# Substitutions in a nanobody against ribosomal protein bL17

Target, bacterial large ribosomal subunit protein bL17: MRHRKKTVKLGRTYSHREAMLKNMLTSLIQHETITTTETKAKALKSYADRVIHMAKNPDLATKRRLLKILKTRDAYNKLVNEIAPRYGDRKGGYTRIVKLGFRKGDGSPTAIVELVQ

Starting nanobody (VHH): QVQLQESGGGLVQPGGSLRLSCAASGFTFSSYIMGWVRQAPGEGREWVSAISSPRSRPYYADSVKGRFTIARDNVKNTLYLLMDSLKSDDTAVYYCARFTPASSDSNDGADYWGQGTQVTVSS

Modelled complex:
Amino acid sequence: MRHRKKTVKLGRTYSHREAMLKNMLTSLIQHETITTTETKAKALKSYADRVIHMAKNPDLATKRRLLKILKTRDAYNKLVNEIAPRYGDRKGGYTRIVKLGFRKGDGSPTAIVELVQ
Amino acid sequence: QVQLQESGGGLVQPGGSLRLSCAASGFTFSSYIMGWVRQAPGEGREWVSAISSPRSRPYYADSVKGRFTIARDNVKNTLYLLMDSLKSDDTAVYYCARFTPASSDSNDGADYWGQGTQVTVSS
């Protein structure tokens, strides 16, 4: 039997996951709450906490990275000028998860992710 | 002490409409995500709709999207569910629920529930 080459599909799968997280983060920044599955909520919470932390005192390089992460200029501006300044003394935990429970029929657990405060 | 009092349930024909209300007291209503959960006979509880606190953004389960409308009045401390185009599958007890952030692996983020109001959709 031939040894199968390990071909990593990281680009496509990683790109889809990264795009999903960026879209969810952009929506979270715009609306300050979103709903999703519990699994996606956990991933989003980790990502959002890091990004909000970056935005609190961003140097120029950080601002450039944030512009690549947030999918709209309005979300970028809201994050840097409005949301991140709310957390001046806080050192983490800028988001929290509220579990809503299962949906009938599919069994997928649903949660809300919201900004703290 | 937290109190949630549902009202507005009843018997309607398929295609009919109902408006549920939930009077809230004993807490800062505007600070909480509020929602509706239902339980049909012989089944587990199912979340129906939720509405966020600062911006009152509504969320709906797929089974009710386009037919139900959640709203809140933070001045009157009242939660609403307008139900249109009702189907027999909507027959259930509907509970007003207060949701709190989960700090553990609890499967239920609701910390207080009302007594429920019966909705029956029958021809």

Residues were numbered sequentially along each chain, not by an antibody scheme. The site lay mostly on the target's strands, where Val98, Leu100 and Ile112 formed a hydrophobic patch. Around it lay the target's His31 to Thr35 stretch, the charged Arg96 and Glu114, and a loop carrying Arg103 and Lys104. The nanobody met this surface with its framework and its three binding loops, CDR1 to CDR3.

All structures and binding outcomes here were computed by a predictive model, not measured. Each mutant was built on, and compared with, the best sequence up to that point, called the working design.

## The loops over the target's strands

The first mutant was S52R/S104T/G109T. In the binder, Ser52 had rested on target Thr33, Ser104 had grazed target Lys99, and Gly109 had shared a backbone hydrogen bond with that lysine. The binder bearing these substitutions was predicted to engage the target less tightly than the starting design, which was kept. It could not be placed reliably on the target, so no new contacts were available to explain the loss.

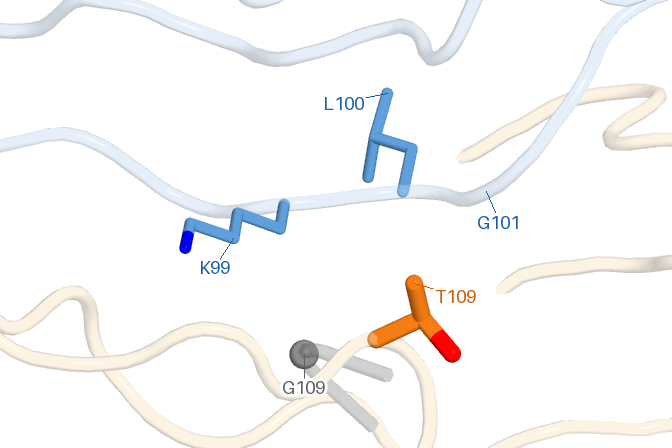
G109T beside target Lys99, Leu100 and Gly101, with the old side chain in gray, the new one in orange and target residues in blue. Dashes in these pictures mark polar contacts in a single prediction; the text goes by what most predictions agree on, which may be fewer bonds.

Y59W replaced a CDR2 tyrosine that had lain against target Thr33, Ile34, Thr35 and Ile112 and hydrogen-bonded to the first two. In the model, this mutant seemed to bind about as strongly as the working design, and Tyr59 stayed. Tryptophan covered the same residues without the hydrogen bonds, suggesting that ring packing mattered more here.

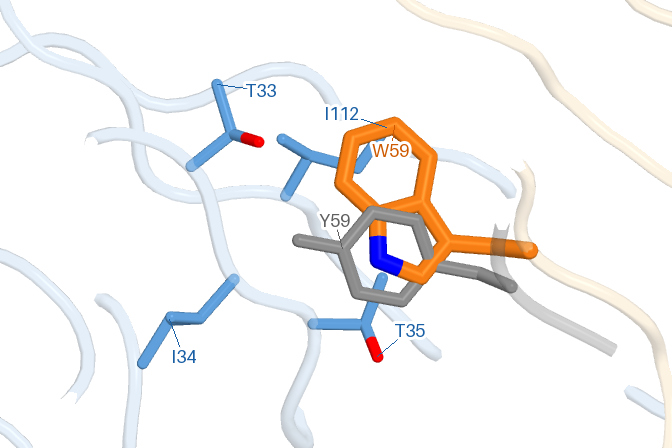
Y59W with target Thr33, Ile34, Thr35 and Ile112.

I33V shortened a CDR1 side chain that had packed against target Val98 and Ile112. Our model estimated that it boosted binding, and it entered the working design. Valine still touched Val98, binder Pro54 gained contact with target Glu114, and binder Arg57 moved its hydrogen bond from target His31 to the backbone of target Thr33. The smaller side chain may have let CDR2 settle differently.

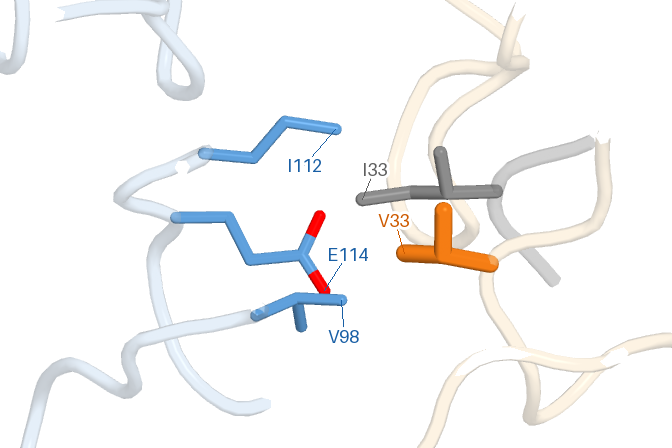
I33V with target Val98, Ile112 and Glu114.

P54V/D108S changed binder Pro54, which had leaned on target Glu114 and Gln117, and binder Asp108, which had no lasting contact. All told, the mutant was predicted to bind far more strongly, and both substitutions were carried forward. Val54 added target Glu32 to those contacts, Ser108 brushed target Lys99 to Gly101, and binder Trp47 reached target Arg103. A better fit at 54 or removal of the charge at 108 could have helped, but neither substitution was tried alone.

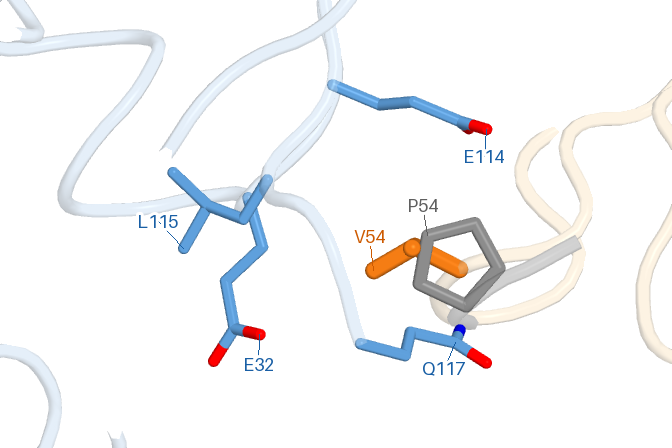
P54V with target Glu32, Glu114, Leu115 and Gln117.

## CDR2 and the edge around target Thr33

R57S/Y59W/S104W altered three hydrogen-bonding binder residues. Arg57 had lain against target His31 and Thr33, bonding to the latter's backbone, while Tyr59 had bonded to target Thr33 and Ile34, and the Ser104 backbone to target Lys99. With these substitutions, the binder was expected to bind much less tightly, and they were dropped. No dependable complex emerged. Since Y59W alone had been neutral earlier, the likelier causes were the lost arginine or the bulk at 104.

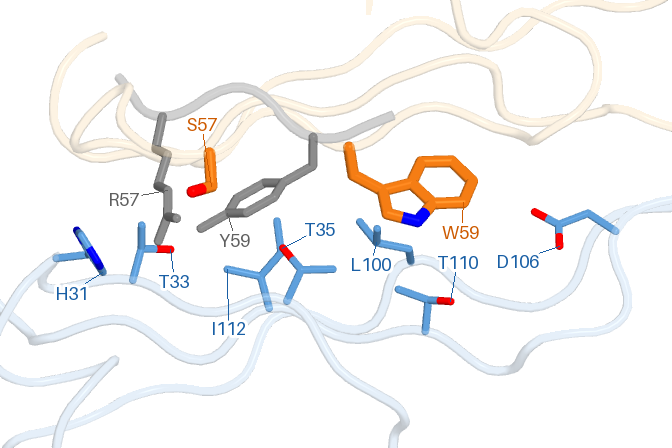
Y59W and R57S with target residues including His31, Thr33, Thr35 and Ile112.

R55N/P101D/A110L came next. Binder Arg55 had formed salt bridges with target Glu32 and Glu82, while also lying near the positive target residues Lys78 and Arg86. Binder Pro101 had touched target Arg96, and binder Ala110 had no steady partner. The binder bearing these substitutions was predicted to engage the target more tightly and became the working design.

Asn55 hydrogen-bonded to the backbone of target His31, Asp101 lay against target Arg96, and Leu110 grazed target Lys99, although binder Ser31 lost its backbone bond to Arg96. Relief of repulsion at 55 and a negative charge beside Arg96 were both plausible benefits, which this mutant could not separate.

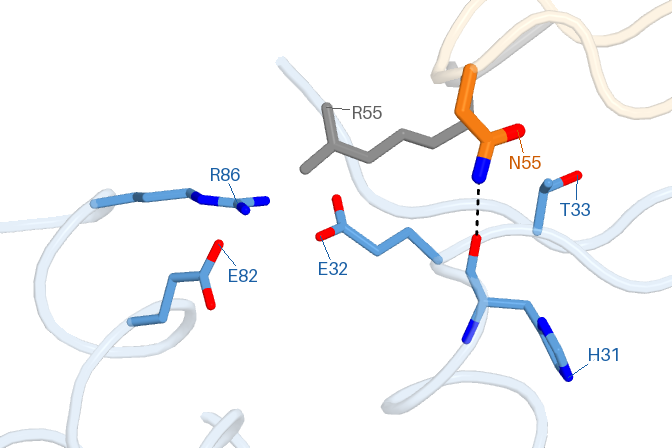
R55N with target His31, Glu32, Thr33, Glu82 and Arg86.

S52R, now alone, replaced the small binder serine resting on target Thr33. The modelled mutant seemed to bind far less strongly than the working design and was set aside. It had no well-defined position on the target. Arginine was probably too large for this spot, which may also have hurt the first mutant.

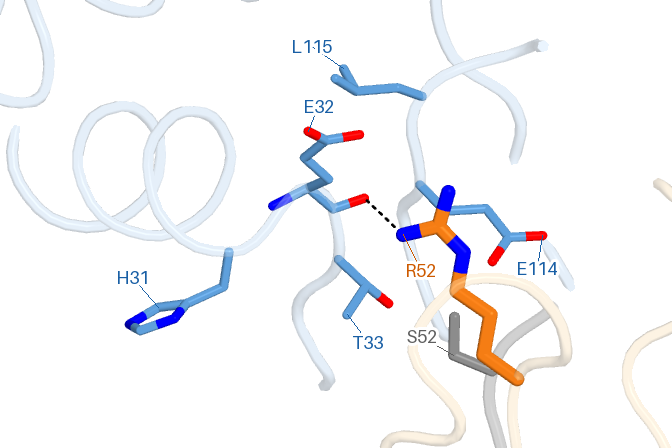
S52R with target His31, Glu32, Thr33, Glu114 and Leu115.

V54L lengthened a binder side chain that had touched target Glu32 and Glu114. Our model estimated that it diminished binding, so Val54 stayed. Leucine kept Glu32 but traded Glu114 for target Gln117, suggesting that the compact valine fitted better beside Glu114.

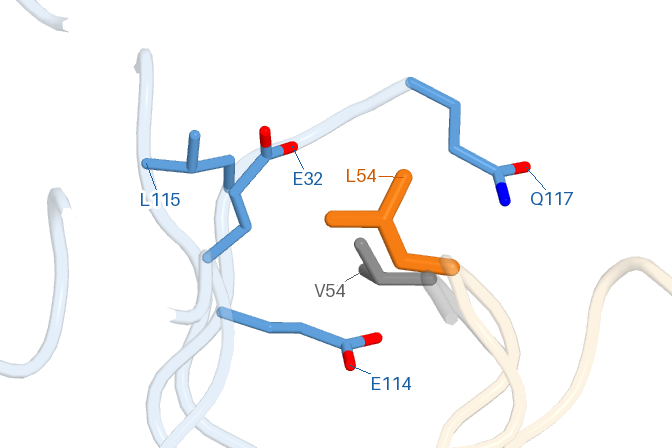
V54L with target Glu32, Glu114, Leu115 and Gln117.

## The flanks at target Lys99 and Thr33

S108T added a methyl group to a CDR3 serine that had lightly touched target Lys99, Leu100 and Gly101. All told, the mutant was predicted to bind no differently, and serine was retained. Threonine made the same glancing contacts, so the methyl group apparently had little to pack against.

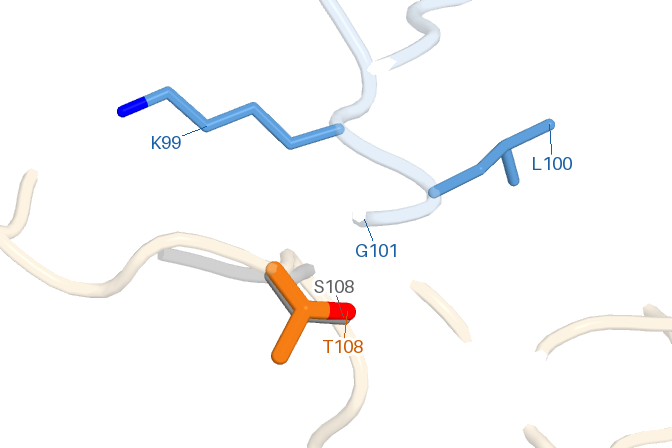
S108T with target Lys99, Leu100 and Gly101.

Y59F removed the hydroxyl from binder Tyr59, which had hydrogen-bonded to target Thr33 and Ile34. With Y59F, the binder was expected to bind about as tightly, and the working design was unchanged. Phenylalanine lost those bonds but still covered target Thr33, Ile34, Thr35 and Ile112. As with tryptophan, an aromatic ring appeared sufficient. Interface hydrogen bonds often add little because they replace bonds to water.

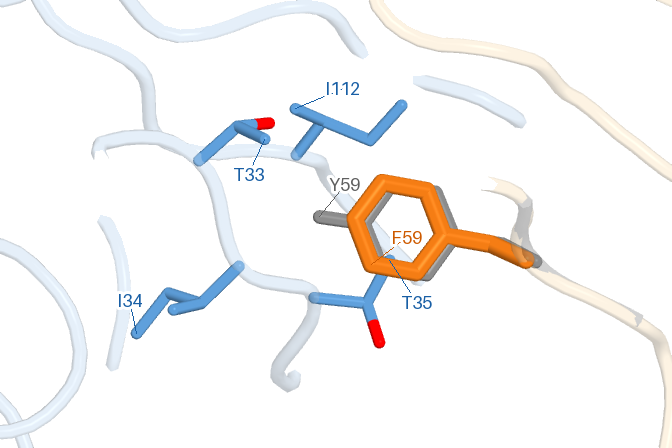
Y59F with target Thr33, Ile34, Thr35 and Ile112.

R57L/S106D changed both flanks. Binder Arg57 had packed against target His31 and Thr33 and bonded to the Thr33 backbone, while binder Ser106 had made a backbone hydrogen bond to target Lys99. The binder bearing this pair was predicted to engage the target much less tightly and was discarded. Leu57 kept only the packing against Thr33, and Asp106 had no steady contact, although binder Ser31 regained its bond to target Arg96. Lost contacts on either flank could have accounted for the drop.

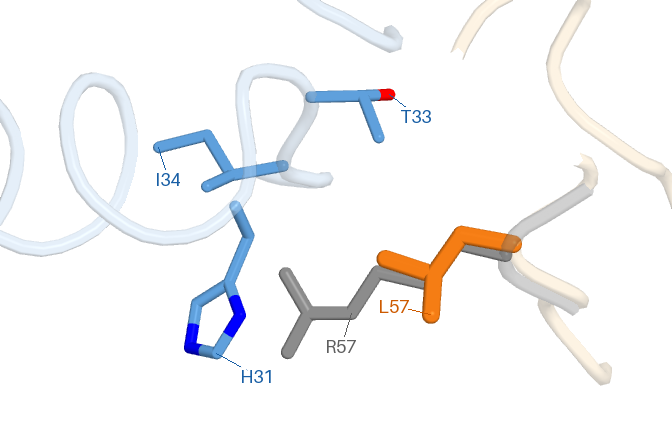
R57L with target His31, Thr33 and Ile34.

S31Q/S52L replaced two binder serines, of which Ser31 had skimmed target Arg96 and Ser52 had sat against target Thr33. In the model, this mutant seemed to bind far less strongly, and both serines stayed. Gln31 still only skimmed Arg96, while Leu52 added target Ile112. However, binder Ser53 and Val54 lost their contacts with target Glu114, and binder Asn55 lost its bond to target His31. Bulk at 52 probably displaced CDR2, consistent with S52R.

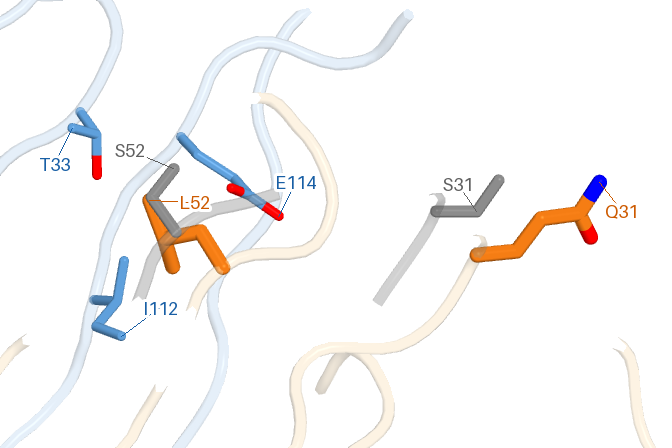
S52L and S31Q with target Thr33, Ile112 and Glu114.

S104G/S108T changed two CDR3 serines, both in faint contact with target Lys99, and Ser108 also with target Leu100 and Gly101. Our model estimated that the pair did not appreciably change binding, and it was not adopted. Gly104 made no lasting contact, while Thr108 hydrogen-bonded to the Lys99 backbone. Both positions seemed tolerant of these small changes.

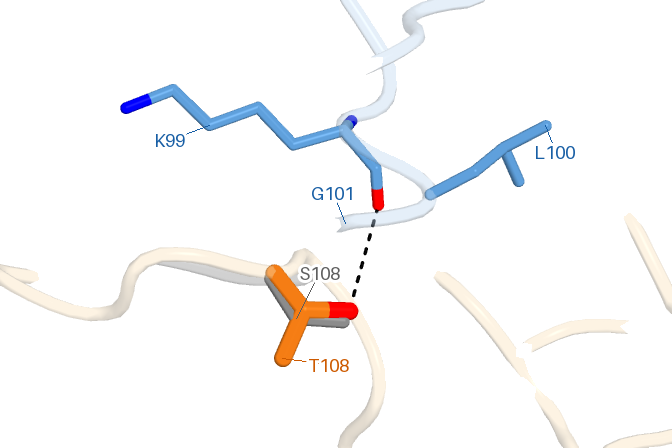
S108T beside target Lys99, Leu100 and Gly101.

G109W put a large ring on the binder glycine whose backbone had paired with that of target Lys99. All told, the mutant was predicted to bind more weakly, and glycine was kept. Tryptophan lay against target Lys99, Leu100 and Gly101, but the backbone bond disappeared. Binder Ser31 and Ala102 gained bonds to target Arg96 and Ile97, respectively, while framework Glu46 lost its bond to target Lys104 and framework Trp47 left target Thr110. The ring may have shifted the binder on the surface.

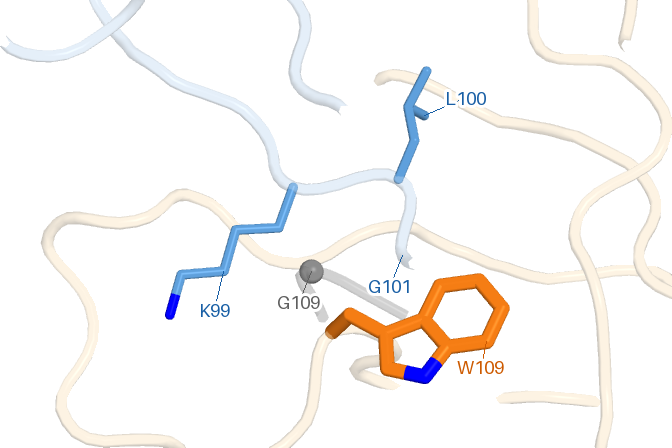
G109W with target Lys99, Leu100 and Gly101.

## The surface around target Val98, Ile112 and Glu114

V33T/R57Y/S104T involved all three binder loops. Val33 had packed against target Val98 and Ile112, Arg57 had held target His31 and Thr33, and Ser104 had grazed target Lys99. With these substitutions, the binder was expected to bind much less tightly, and none was kept.

The binder's new Thr33 only brushed target Ile112 and Glu114, Tyr57 touched target Thr33 without a hydrogen bond, and Thr104 had no steady contact. Binder Val54 gained contact with target Thr33, while binder Ser53 lost its bond to Glu114. A polar group on the hydrophobic patch and the loss of Arg57 were both plausible causes.

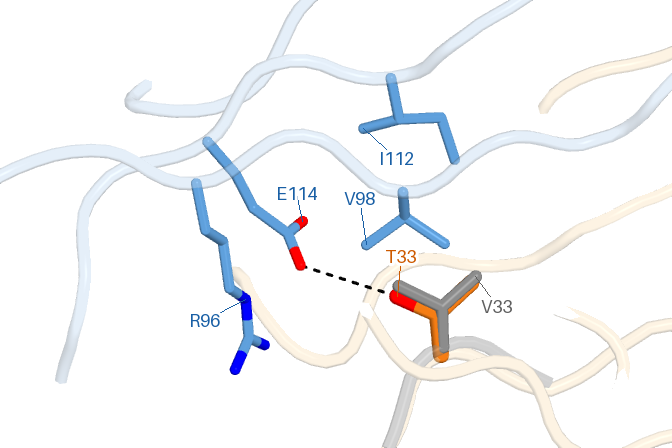
V33T with target Arg96, Val98, Ile112 and Glu114.

V33Y placed an aromatic residue where binder Val33 had met target Val98 and Ile112. The binder bearing it was predicted to engage the target far less tightly, so valine stayed. Tyrosine kept both contacts and hydrogen-bonded to target Glu114, and new bonds formed elsewhere to the backbones of target His31, Ile97 and Phe102. Yet binder Ala50 left target Leu100, binder Ser52 left target Thr33, and binder Glu46 lost its bond to target Lys104. The ring probably propped apart surfaces that had fitted closely, at a cost the added bonds did not repay.

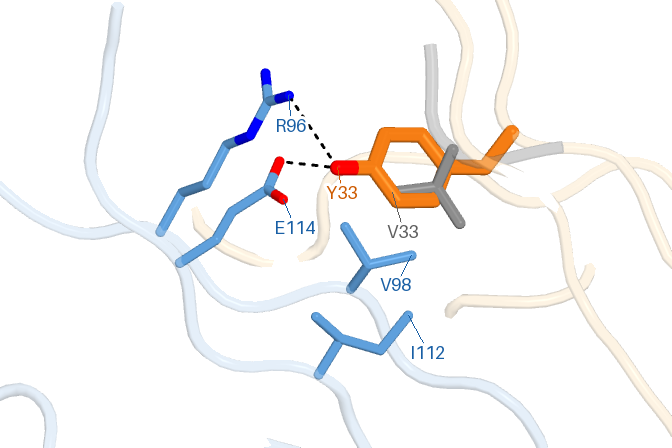
V33Y with target Arg96, Val98, Ile112 and Glu114.

V33L/S52N/L110Q replaced binder Val33 on target Val98 and Ile112, binder Ser52 on target Thr33, and binder Leu110 at the fringe of target Lys99. The modelled mutant seemed to bind far less strongly and was not carried forward. Leu33 kept valine's partners, Asn52 left Thr33 to bond with target Glu114, and Gln110 lost contact, while binder Ala102 came against Lys99. Binder Ser53 lost its bonds to target Arg96 and Glu114, as did binder Glu46 its bond to target Lys104. Crowding at 33 or 52 would have fitted the earlier results.

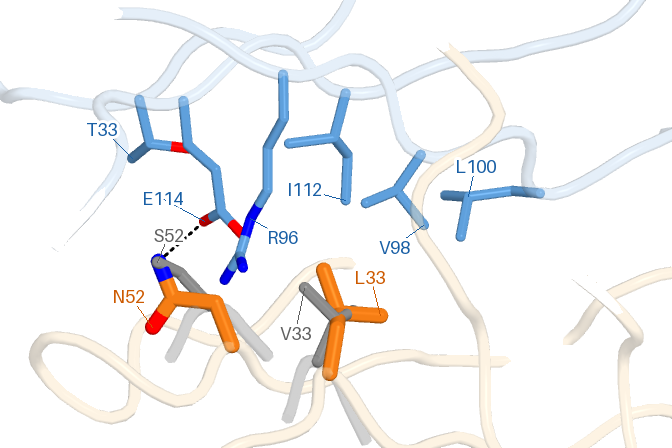
V33L and S52N with target Thr33, Arg96, Val98, Leu100, Ile112 and Glu114.

S53Y/F99V changed binder Ser53, which had hydrogen-bonded to target Arg96 and Glu114, and binder Phe99, which had covered target Val98 and Leu100. Our model estimated that the pair greatly diminished binding, and the working design stood. No reliable arrangement of the complex was found. Disrupted polar contacts at 53 or reduced hydrophobic cover at 99 might have been responsible.

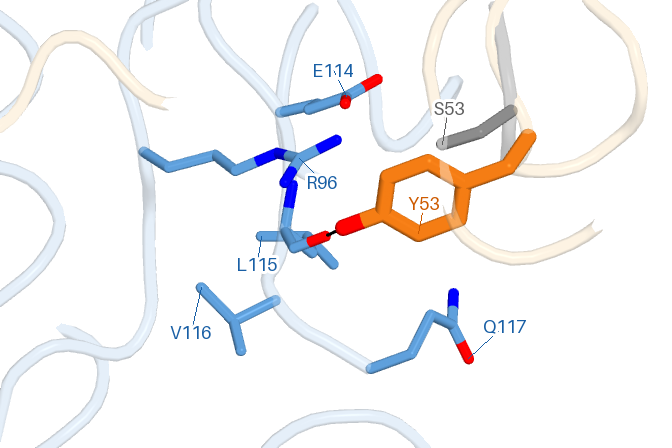
S53Y with target Arg96, Glu114, Leu115, Val116 and Gln117.

## The interface as a whole

The best design carried I33V/P54V/R55N/P101D/D108S/A110L. It was predicted to bind far more strongly than the start, with a confidently modelled interface.

Its sequence: QVQLQESGGGLVQPGGSLRLSCAASGFTFSSYVMGWVRQAPGEGREWVSAISSVNSRPYYADSVKGRFTIARDNVKNTLYLLMDSLKSDDTAVYYCARFTDASSDSNSGLDYWGQGTQVTVSS

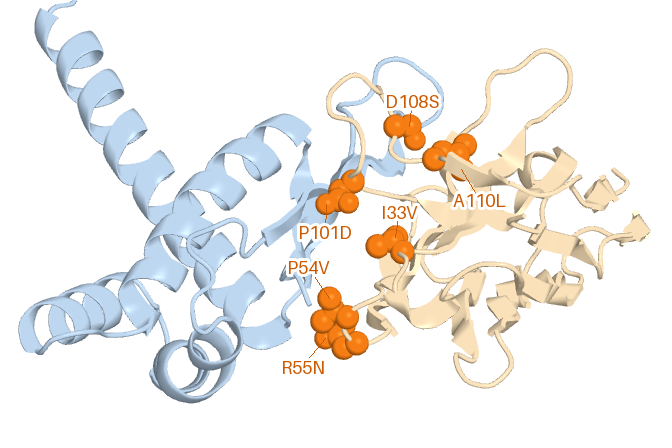
The whole final complex, with the target in pale blue, the binder in pale orange and side chains that differ from the start as orange spheres.

The predictions favored close hydrophobic cover of target Val98, Leu100 and Ile112, supplied by binder Val33, Trp47, Ala50 and Phe99. Binder position 33 did best with a small, nonpolar side chain, valine outranking isoleucine and tyrosine.

In CDR2, they favored a small serine at 52, a compact valine at 54 and an aromatic ring at 59, with or without a hydroxyl. Binder Ser53 and Arg57 supplied hydrogen bonds and, like Phe99, appeared worth keeping, although these were changed only alongside other residues. A neutral Asn55 and an acidic Asp101 suited the neighboring target charges, but their predicted benefit was shared with Leu110. In CDR3, Gly109 preserved backbone pairing with target Lys99, while positions 104 and 108 tolerated small substitutions.

Above all, the predictions argued against added bulk at binder positions 33, 52 and 109. Larger side chains there could make new contacts, but they disturbed existing ones elsewhere, and predicted binding fell.